Biochemist: Which surface does the binder cover? The target is a winged helix-turn-helix transcriptional regulator from Natrinema zhouii, possibly just one domain of it, and the binder is an 87-residue minibinder.

Target: MPEQLPKAVADETPAVRLVYKTLEADGPHTQTELADATALTPRTVRDATATLENADLISSYNHPSDQRCTVYFSREMCDSSR

Starting binder: SPEEEREIEEALRFISRVIKNSRRLLKSRSKRKWKATARLLIHMREVAEYSAELAERLGRPQAFDLRSDHADMSELIRLAERKIAAQ

Predicted structure:
Amino acid sequence: MPEQLPKAVADETPAVRLVYKTLEADGPHTQTELADATALTPRTVRDATATLENADLISSYNHPSDQRCTVYFSREMCDSSR
Amino acid sequence: SPEEEREIEEALRFISRVIKNSRRLLKSRSKRKWKATARLLIHMREVAEYSAELAERLGRPQAFDLRSDHADMSELIRLAERKIAAQ
Repeated sequence: MPEQLPKAVADETPAVRLVYKTLEADGPHTQTELADATALTPRTVRDATATLENADLISSYNHPSDQRCTVYFSREMCDSSR
Repeated sequence: SPEEEREIEEALRFISRVIKNSRRLLKSRSKRKWKATARLLIHMREVAEYSAELAERLGRPQAFDLRSDHADMSELIRLAERKIAAQ
């Protein structure tokens, strides 16, 4: 039976899947907010967001005054209008 | 610097997309989308303020647009919060 998650996420680690679901369900988070919400370490969150960004499943925006404040969000939040 | 000018332009373009998408998402019937929209707007309003200050320091005309976008995002945040509270 097919997975309910997108195939790009379904075969990923539990940490990657948890971060994806958190952003989809609860909206944009910084790295610190994701670590708090998921109980993952900052390093695990950074690795998971990189995986998801590389797969084009989430996007981010670096805050220019503090790169540690990068906000991550599902693609729907910044869907490119045609 | 060229890097700072690119940062200002990227912020302006991204904020424009965020505002456009926020207006669409706030017309949906999804409280989840209203909450997510408000959260992103709060982050991006802070970016608009920083980028406007940078543009003003550099004498760049985008400062006016970024401050206008800051005000637009403030209104959209208030709208989102009203919709969330009313449900």

Structural biologist: The binder's first two helices lie across the target's strand residues Y61, V71 and F73, reaching the P64 loop, P28 and the helical M77. Every structure and change in binding here is computed, not measured.

Biochemist: The first step is F to Y at position 14, in binder helix 1, where F14 rests against target Y61 and F73. Is that likely to harm binding?

Structural biologist: Yes, likely very harmful. No reliable pose emerges. The added hydroxyl may be hard to accommodate against those rings.

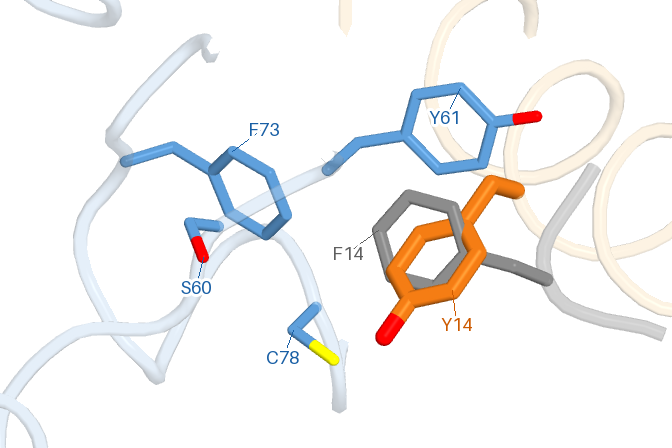
F to Y at position 14, with the old side chain gray, the new one orange, and target residues including Y61 and F73 blue. Each close-up shows one of several predicted models, with close polar atoms joined by dashes; the description keeps to bonds found in a majority of the models.

Biochemist: Binder R17, in helix 1, only grazes target C78. Is R to W at position 17 a help, a hindrance or neither?

Structural biologist: A predicted hindrance. The complex becomes uncertain, perhaps because the rigid indole fits poorly here.

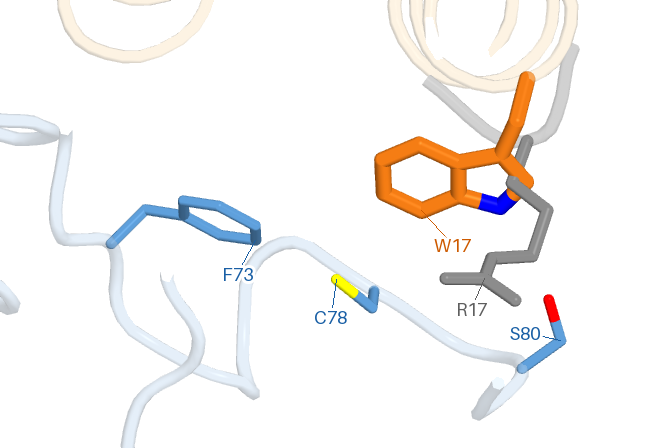
R to W at position 17, with target F73, C78 and S80.

Biochemist: Now A to M at position 11 with F to L at position 14. Binder A11 brushes target Y61, and F14 meets Y61 and F73. Where does this land relative to the current lead?

Structural biologist: Below it in predicted binding, with no dependable pose. Either edit could be responsible, so the starting design stays.

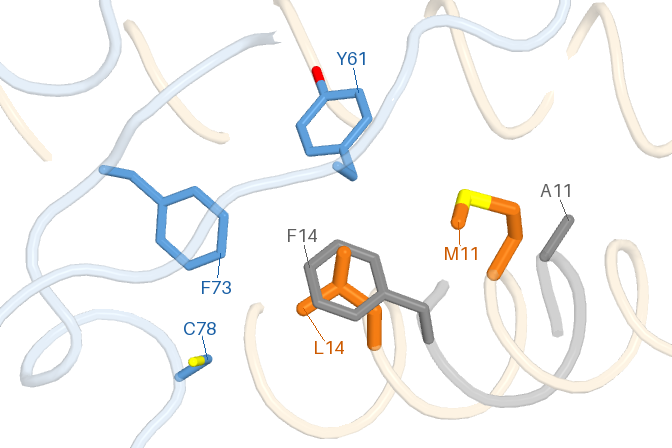
A to M at position 11 and F to L at position 14, with target Y61, F73 and C78.

Biochemist: In binder helix 2, H43 sits against target V71. Does H to W at position 43 cost us anything?

Structural biologist: No, it is predicted to gain binding, and becomes the current lead. W43 reaches target Y61, H63 and C69 as well as V71, so the larger ring probably covers surface that histidine leaves open. Binder N21 also gains contact with target M77 and C78, and binder R24 hydrogen-bonds to the backbone of target E76.

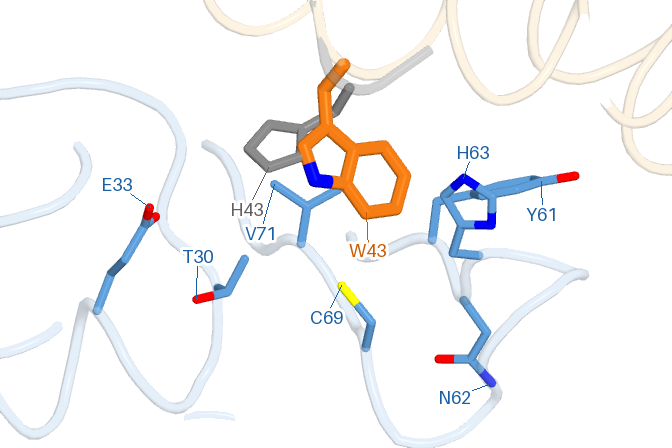
H to W at position 43, with target Y61, H63, C69 and V71.

Biochemist: Binder F14 now touches target Y61, F73 and C78. Does binding get worse or better with F to Q at position 14?

Structural biologist: Most likely neither, so we keep F14. Q14 retains only Y61, while binder V18 picks up that same ring and other contacts reshuffle. With W43 present, an aromatic side chain seems dispensable here.

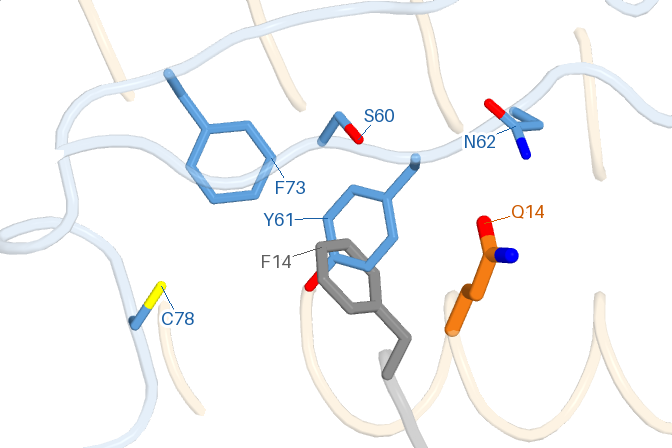
F to Q at position 14, with target Y61, F73 and C78.

Biochemist: Binder N21, in helix 1, nestles against target M77, C78 and D79 and hydrogen-bonds to the D79 backbone. What's N to E at position 21 likely to do to binding?

Structural biologist: Likely diminish it greatly, leaving no trustworthy pose. Glutamate is longer, lacks the amide's hydrogen-bond donor and brings negative charge toward D79; any of these could matter.

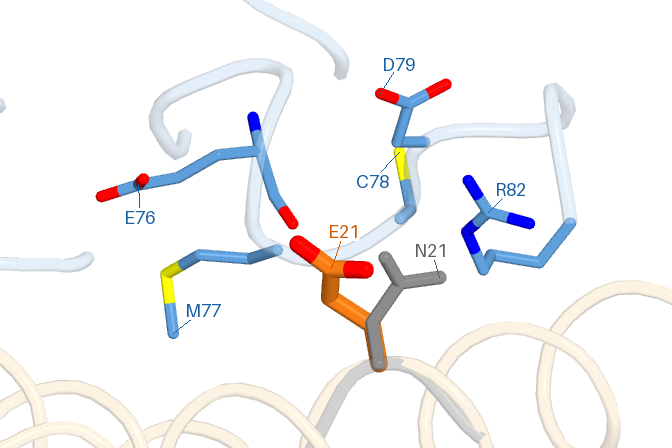
N to E at position 21, overlaid on the earlier design's pose, with target M77, C78 and D79.

Biochemist: Next, R to H at position 17 with L to K at position 25, both in helix 1. Binder R17 hydrogen-bonds to the target's C78 backbone, and L25 lies against target E76 and M77. Is the pair likely to be harmful?

Structural biologist: Yes, likely severely so, and the binder has no convincing placement. Putting a charge against M77 is a plausible cause, but this step cannot separate the edits.

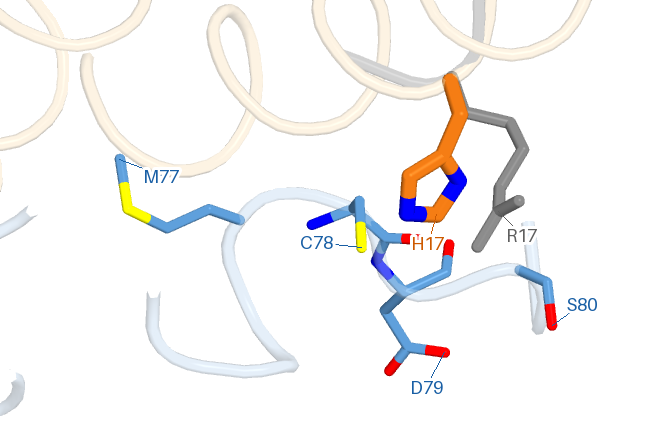
R to H at position 17, overlaid on the earlier design's pose, with target C78, D79 and S80.

Biochemist: What is your verdict on R to L at position 17, replacing that same hydrogen-bond partner of target C78?

Structural biologist: A big help, by prediction, and it becomes the current lead. L17 settles against target S80, and binder R24 gains contact with target R82. A modest, nonpolar side chain that favors helices may suit this spot better than arginine or a ring, although so few new contacts hardly explain the size of the gain.

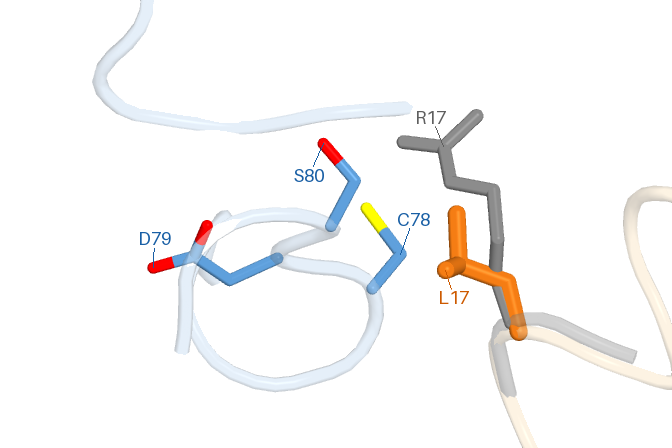
R to L at position 17, with target C78, D79 and S80.

Biochemist: Binder E7, early in helix 1, just skims target P64. Where does E to W at position 7 land against the current lead?

Structural biologist: Below it, as modelled. W7 does lie against P64, but binder R39 loses a hydrogen bond to the target's D26 backbone. The bulky ring may nudge the binder, so an added contact need not be a gain.

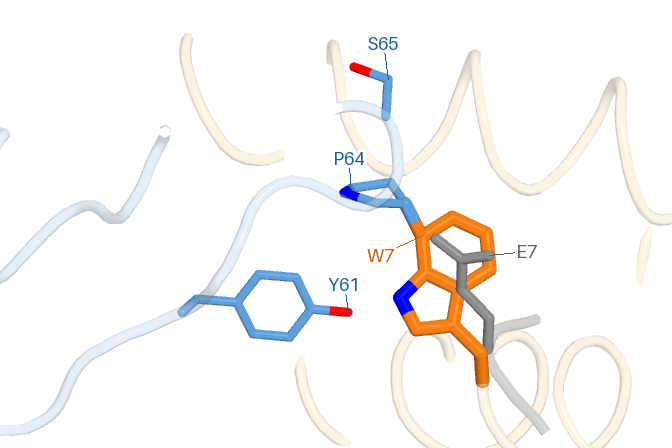
E to W at position 7, with target Y61, P64 and S65.

Biochemist: Back to binder N21, with its contacts to target M77, C78 and D79 and its backbone hydrogen bond. Does N to Q at position 21 cost anything?

Structural biologist: Yes, a large predicted loss, with no credible pose. Glutamine keeps the amide and adds no charge, yet fares poorly like glutamate. Their shared extra length is the likely problem.

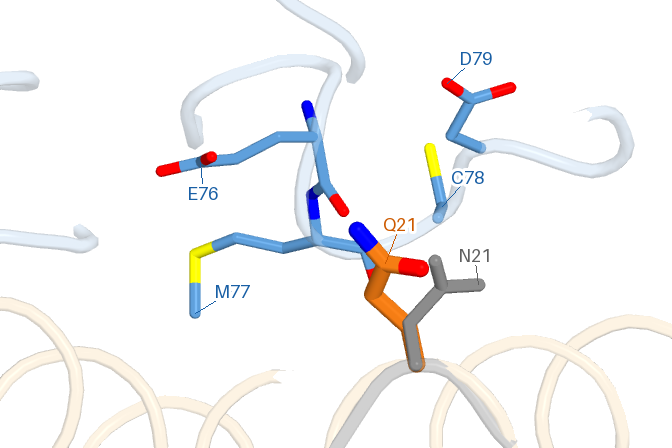
N to Q at position 21, overlaid on the earlier design's pose, with target M77, C78 and D79.

Biochemist: Take F to K at position 14 with K to Y at position 33. Binder F14 contacts target Y61, F73 and C78, while K33, in helix 2, forms a salt bridge with target E76. Worse or better?

Structural biologist: Much worse, most likely. K14 touches Y61 and hydrogen-bonds to target S59; Y33 hydrogen-bonds to target E24 and touches E76. But the salt bridge goes, and binder R32 loses its contacts with the target's E24 backbone and A25. Neither edit can be blamed alone.

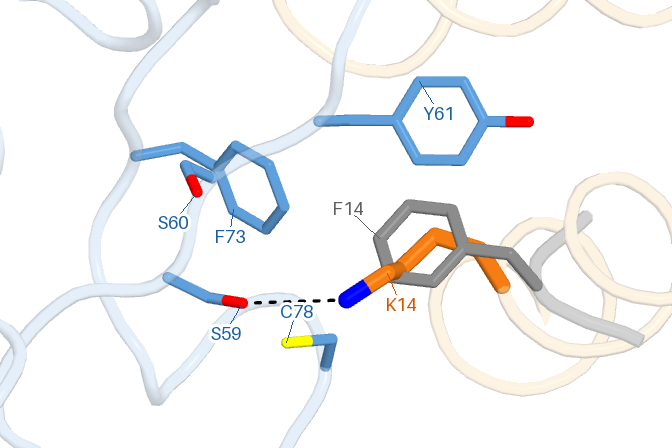
F to K at position 14, with target S59, Y61, F73 and C78.

Biochemist: Binder L25 leans on target M77. What's L to R at position 25 likely to do?

Structural biologist: Likely weaken binding sharply; the pose is unresolved. This echoes the pair containing lysine here, and suggests that M77 needs a nonpolar neighbor despite the acidic target residues nearby.

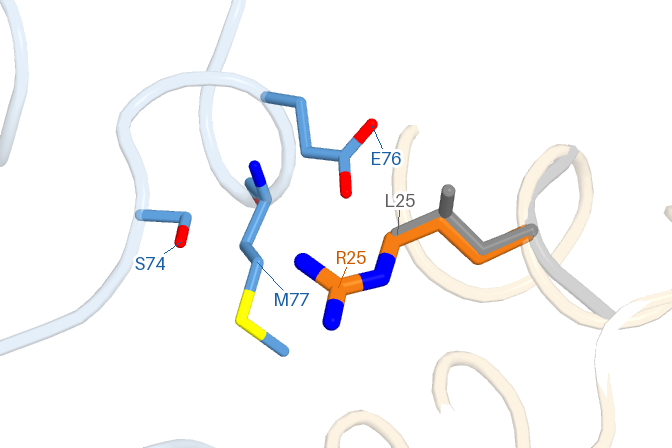
L to R at position 25, overlaid on the earlier design's pose, with target S74, E76 and M77.

Biochemist: Binder A36, in helix 2, also touches target M77. Is A to F at position 36 likely to be harmful?

Structural biologist: Yes, a large loss is expected, and no firm pose is found. There is probably too little room for a ring.

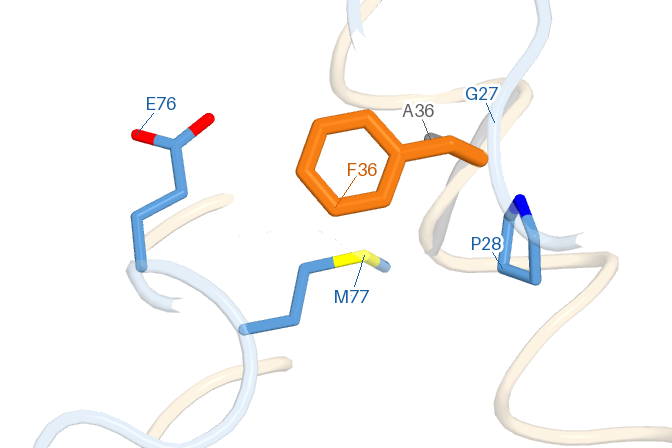
A to F at position 36, overlaid on the earlier design's pose, with target G27, P28 and M77.

Biochemist: And A to E at position 36, replacing that same methyl against target M77: help, hindrance or neither?

Structural biologist: A major predicted hindrance. E36 contacts target G27, P28 and M77, but brings its charge close to target E76, and binder R32 slips off target A25. Both replacements suggest a tight space, with repulsion perhaps adding to the trouble here.

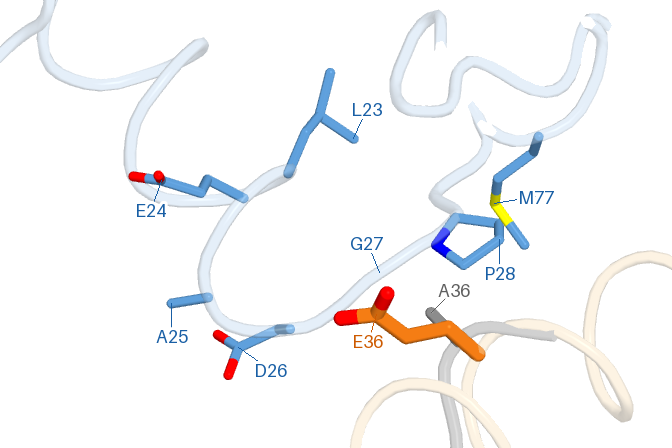
A to E at position 36, with target G27, P28 and M77.

Biochemist: Binder M44, in helix 2, meets target Y61. Where does M to F at position 44 land?

Structural biologist: Above the current lead in predicted binding, so it is carried forward. F44 touches both Y61 and F73 of the target, plausibly a good aromatic fit. Binder E10 and the A11 backbone also engage Y61, although binder F14 loses target C78 and binder R39 loses its salt bridge to target E33.

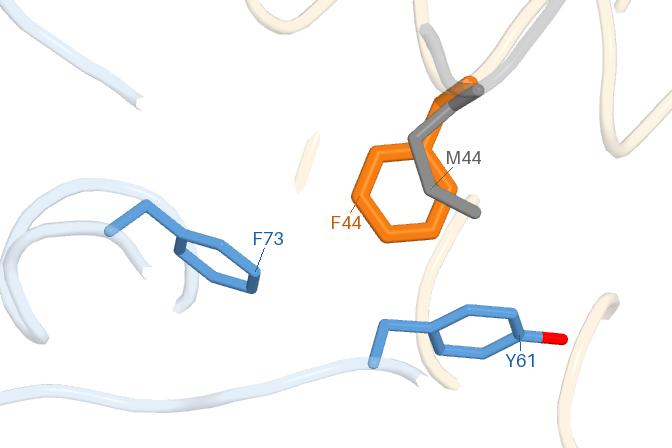
M to F at position 44, with target Y61 and F73.

Biochemist: Now E to L at position 7 with E to D at position 46. Binder E7 scarcely reaches target Y61 and P64, and E46, in helix 2, has no steady contact. Is there a cost?

Structural biologist: No, computed binding improves, and both edits join the current lead. L7 rests on P64, while D46 hydrogen-bonds to target H63, which binder Y50 now touches too. Leucine may cover the proline without tryptophan's bulk, and the shorter acid may be better placed, but the credit belongs to the pair.

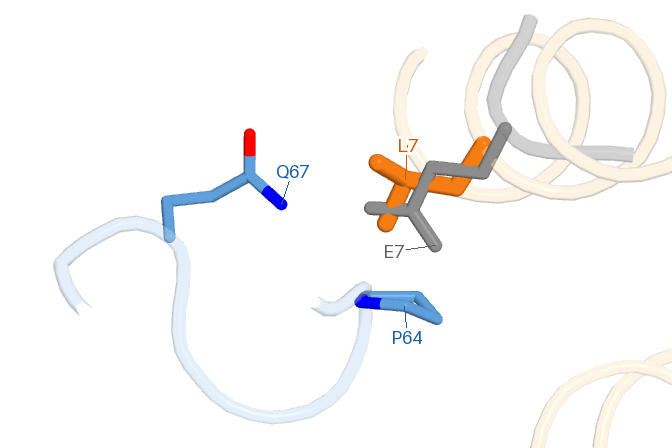
E to L at position 7, with target P64 and Q67.

Biochemist: Binder E10, in helix 1, lies along target Y61. Is binding worse or better with E to D at position 10?

Structural biologist: Most likely neither, so E10 stays. D10 hardly reaches Y61, suggesting that this contact contributes little. Target C78 meanwhile trades binder L17 for F14.

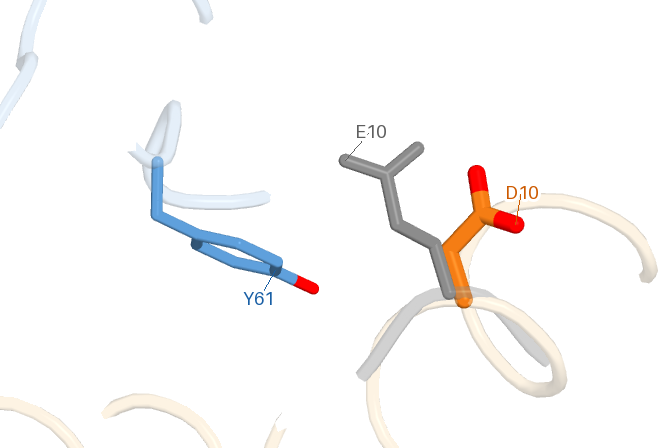
E to D at position 10, with target Y61.

Biochemist: Binder F44 contacts target Y61 and F73. What's F to V at position 44 likely to do?

Structural biologist: Likely diminish binding. V44 makes no lasting contact and the pose shifts. Some contacts form elsewhere, but binder A11 loses its hydrogen bond to Y61 and L17 leaves target S80. Valine is nonpolar but apparently too short.

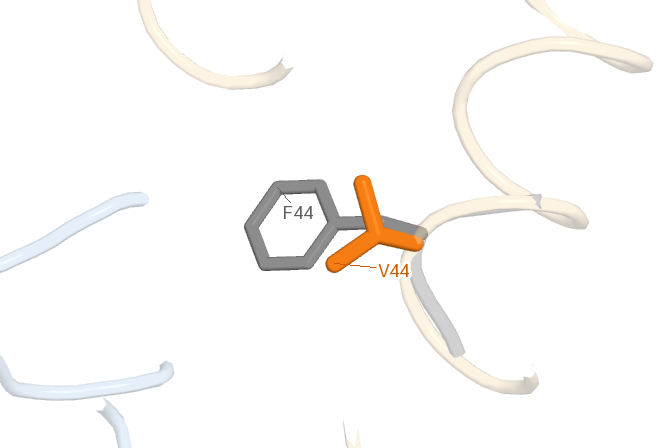
F to V at position 44, with the old binder overlaid on the new pose and no target residue near enough to draw.

Biochemist: Which design is best overall?

Structural biologist: The one carrying L7, L17, W43, F44 and D46. Its predicted binding is far better than the start's, with a confidently modelled interface.

Final binder: SPEEERLIEEALRFISLVIKNSRRLLKSRSKRKWKATARLLIWFRDVAEYSAELAERLGRPQAFDLRSDHADMSELIRLAERKIAAQ

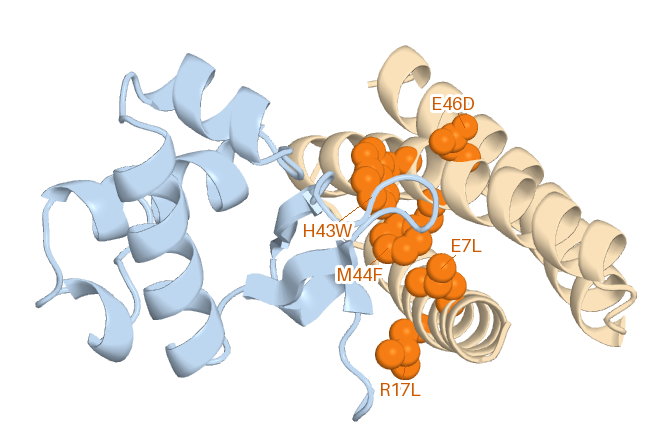
The whole final complex, with the target pale blue, the binder pale orange and the side chains that differ from the start as orange spheres.

Biochemist: So what does this target want from a binder?

Structural biologist: The predictions favor large aromatics at binder positions 43 and 44, covering target Y61, H63, V71 and F73. Around target M77 to S80, they favor a close fit: leucine at binder positions 17 and 25, asparagine at 21 and alanine at 36. Binder L7 and D46 are favored together, beside target P64 and H63. Binder R32, K33 and R39 pair with target acids, and L40 covers target P28, F73 and M77, though none is tested alone.

Binder position 10 tolerates aspartate, and 14 tolerates glutamine once W43 is present. The predictions argue against tyrosine at 14, tryptophan at 7 or 17, longer side chains at 21, positive charge at 25, bulk or negative charge at 36, and a side chain as short as valine at 44.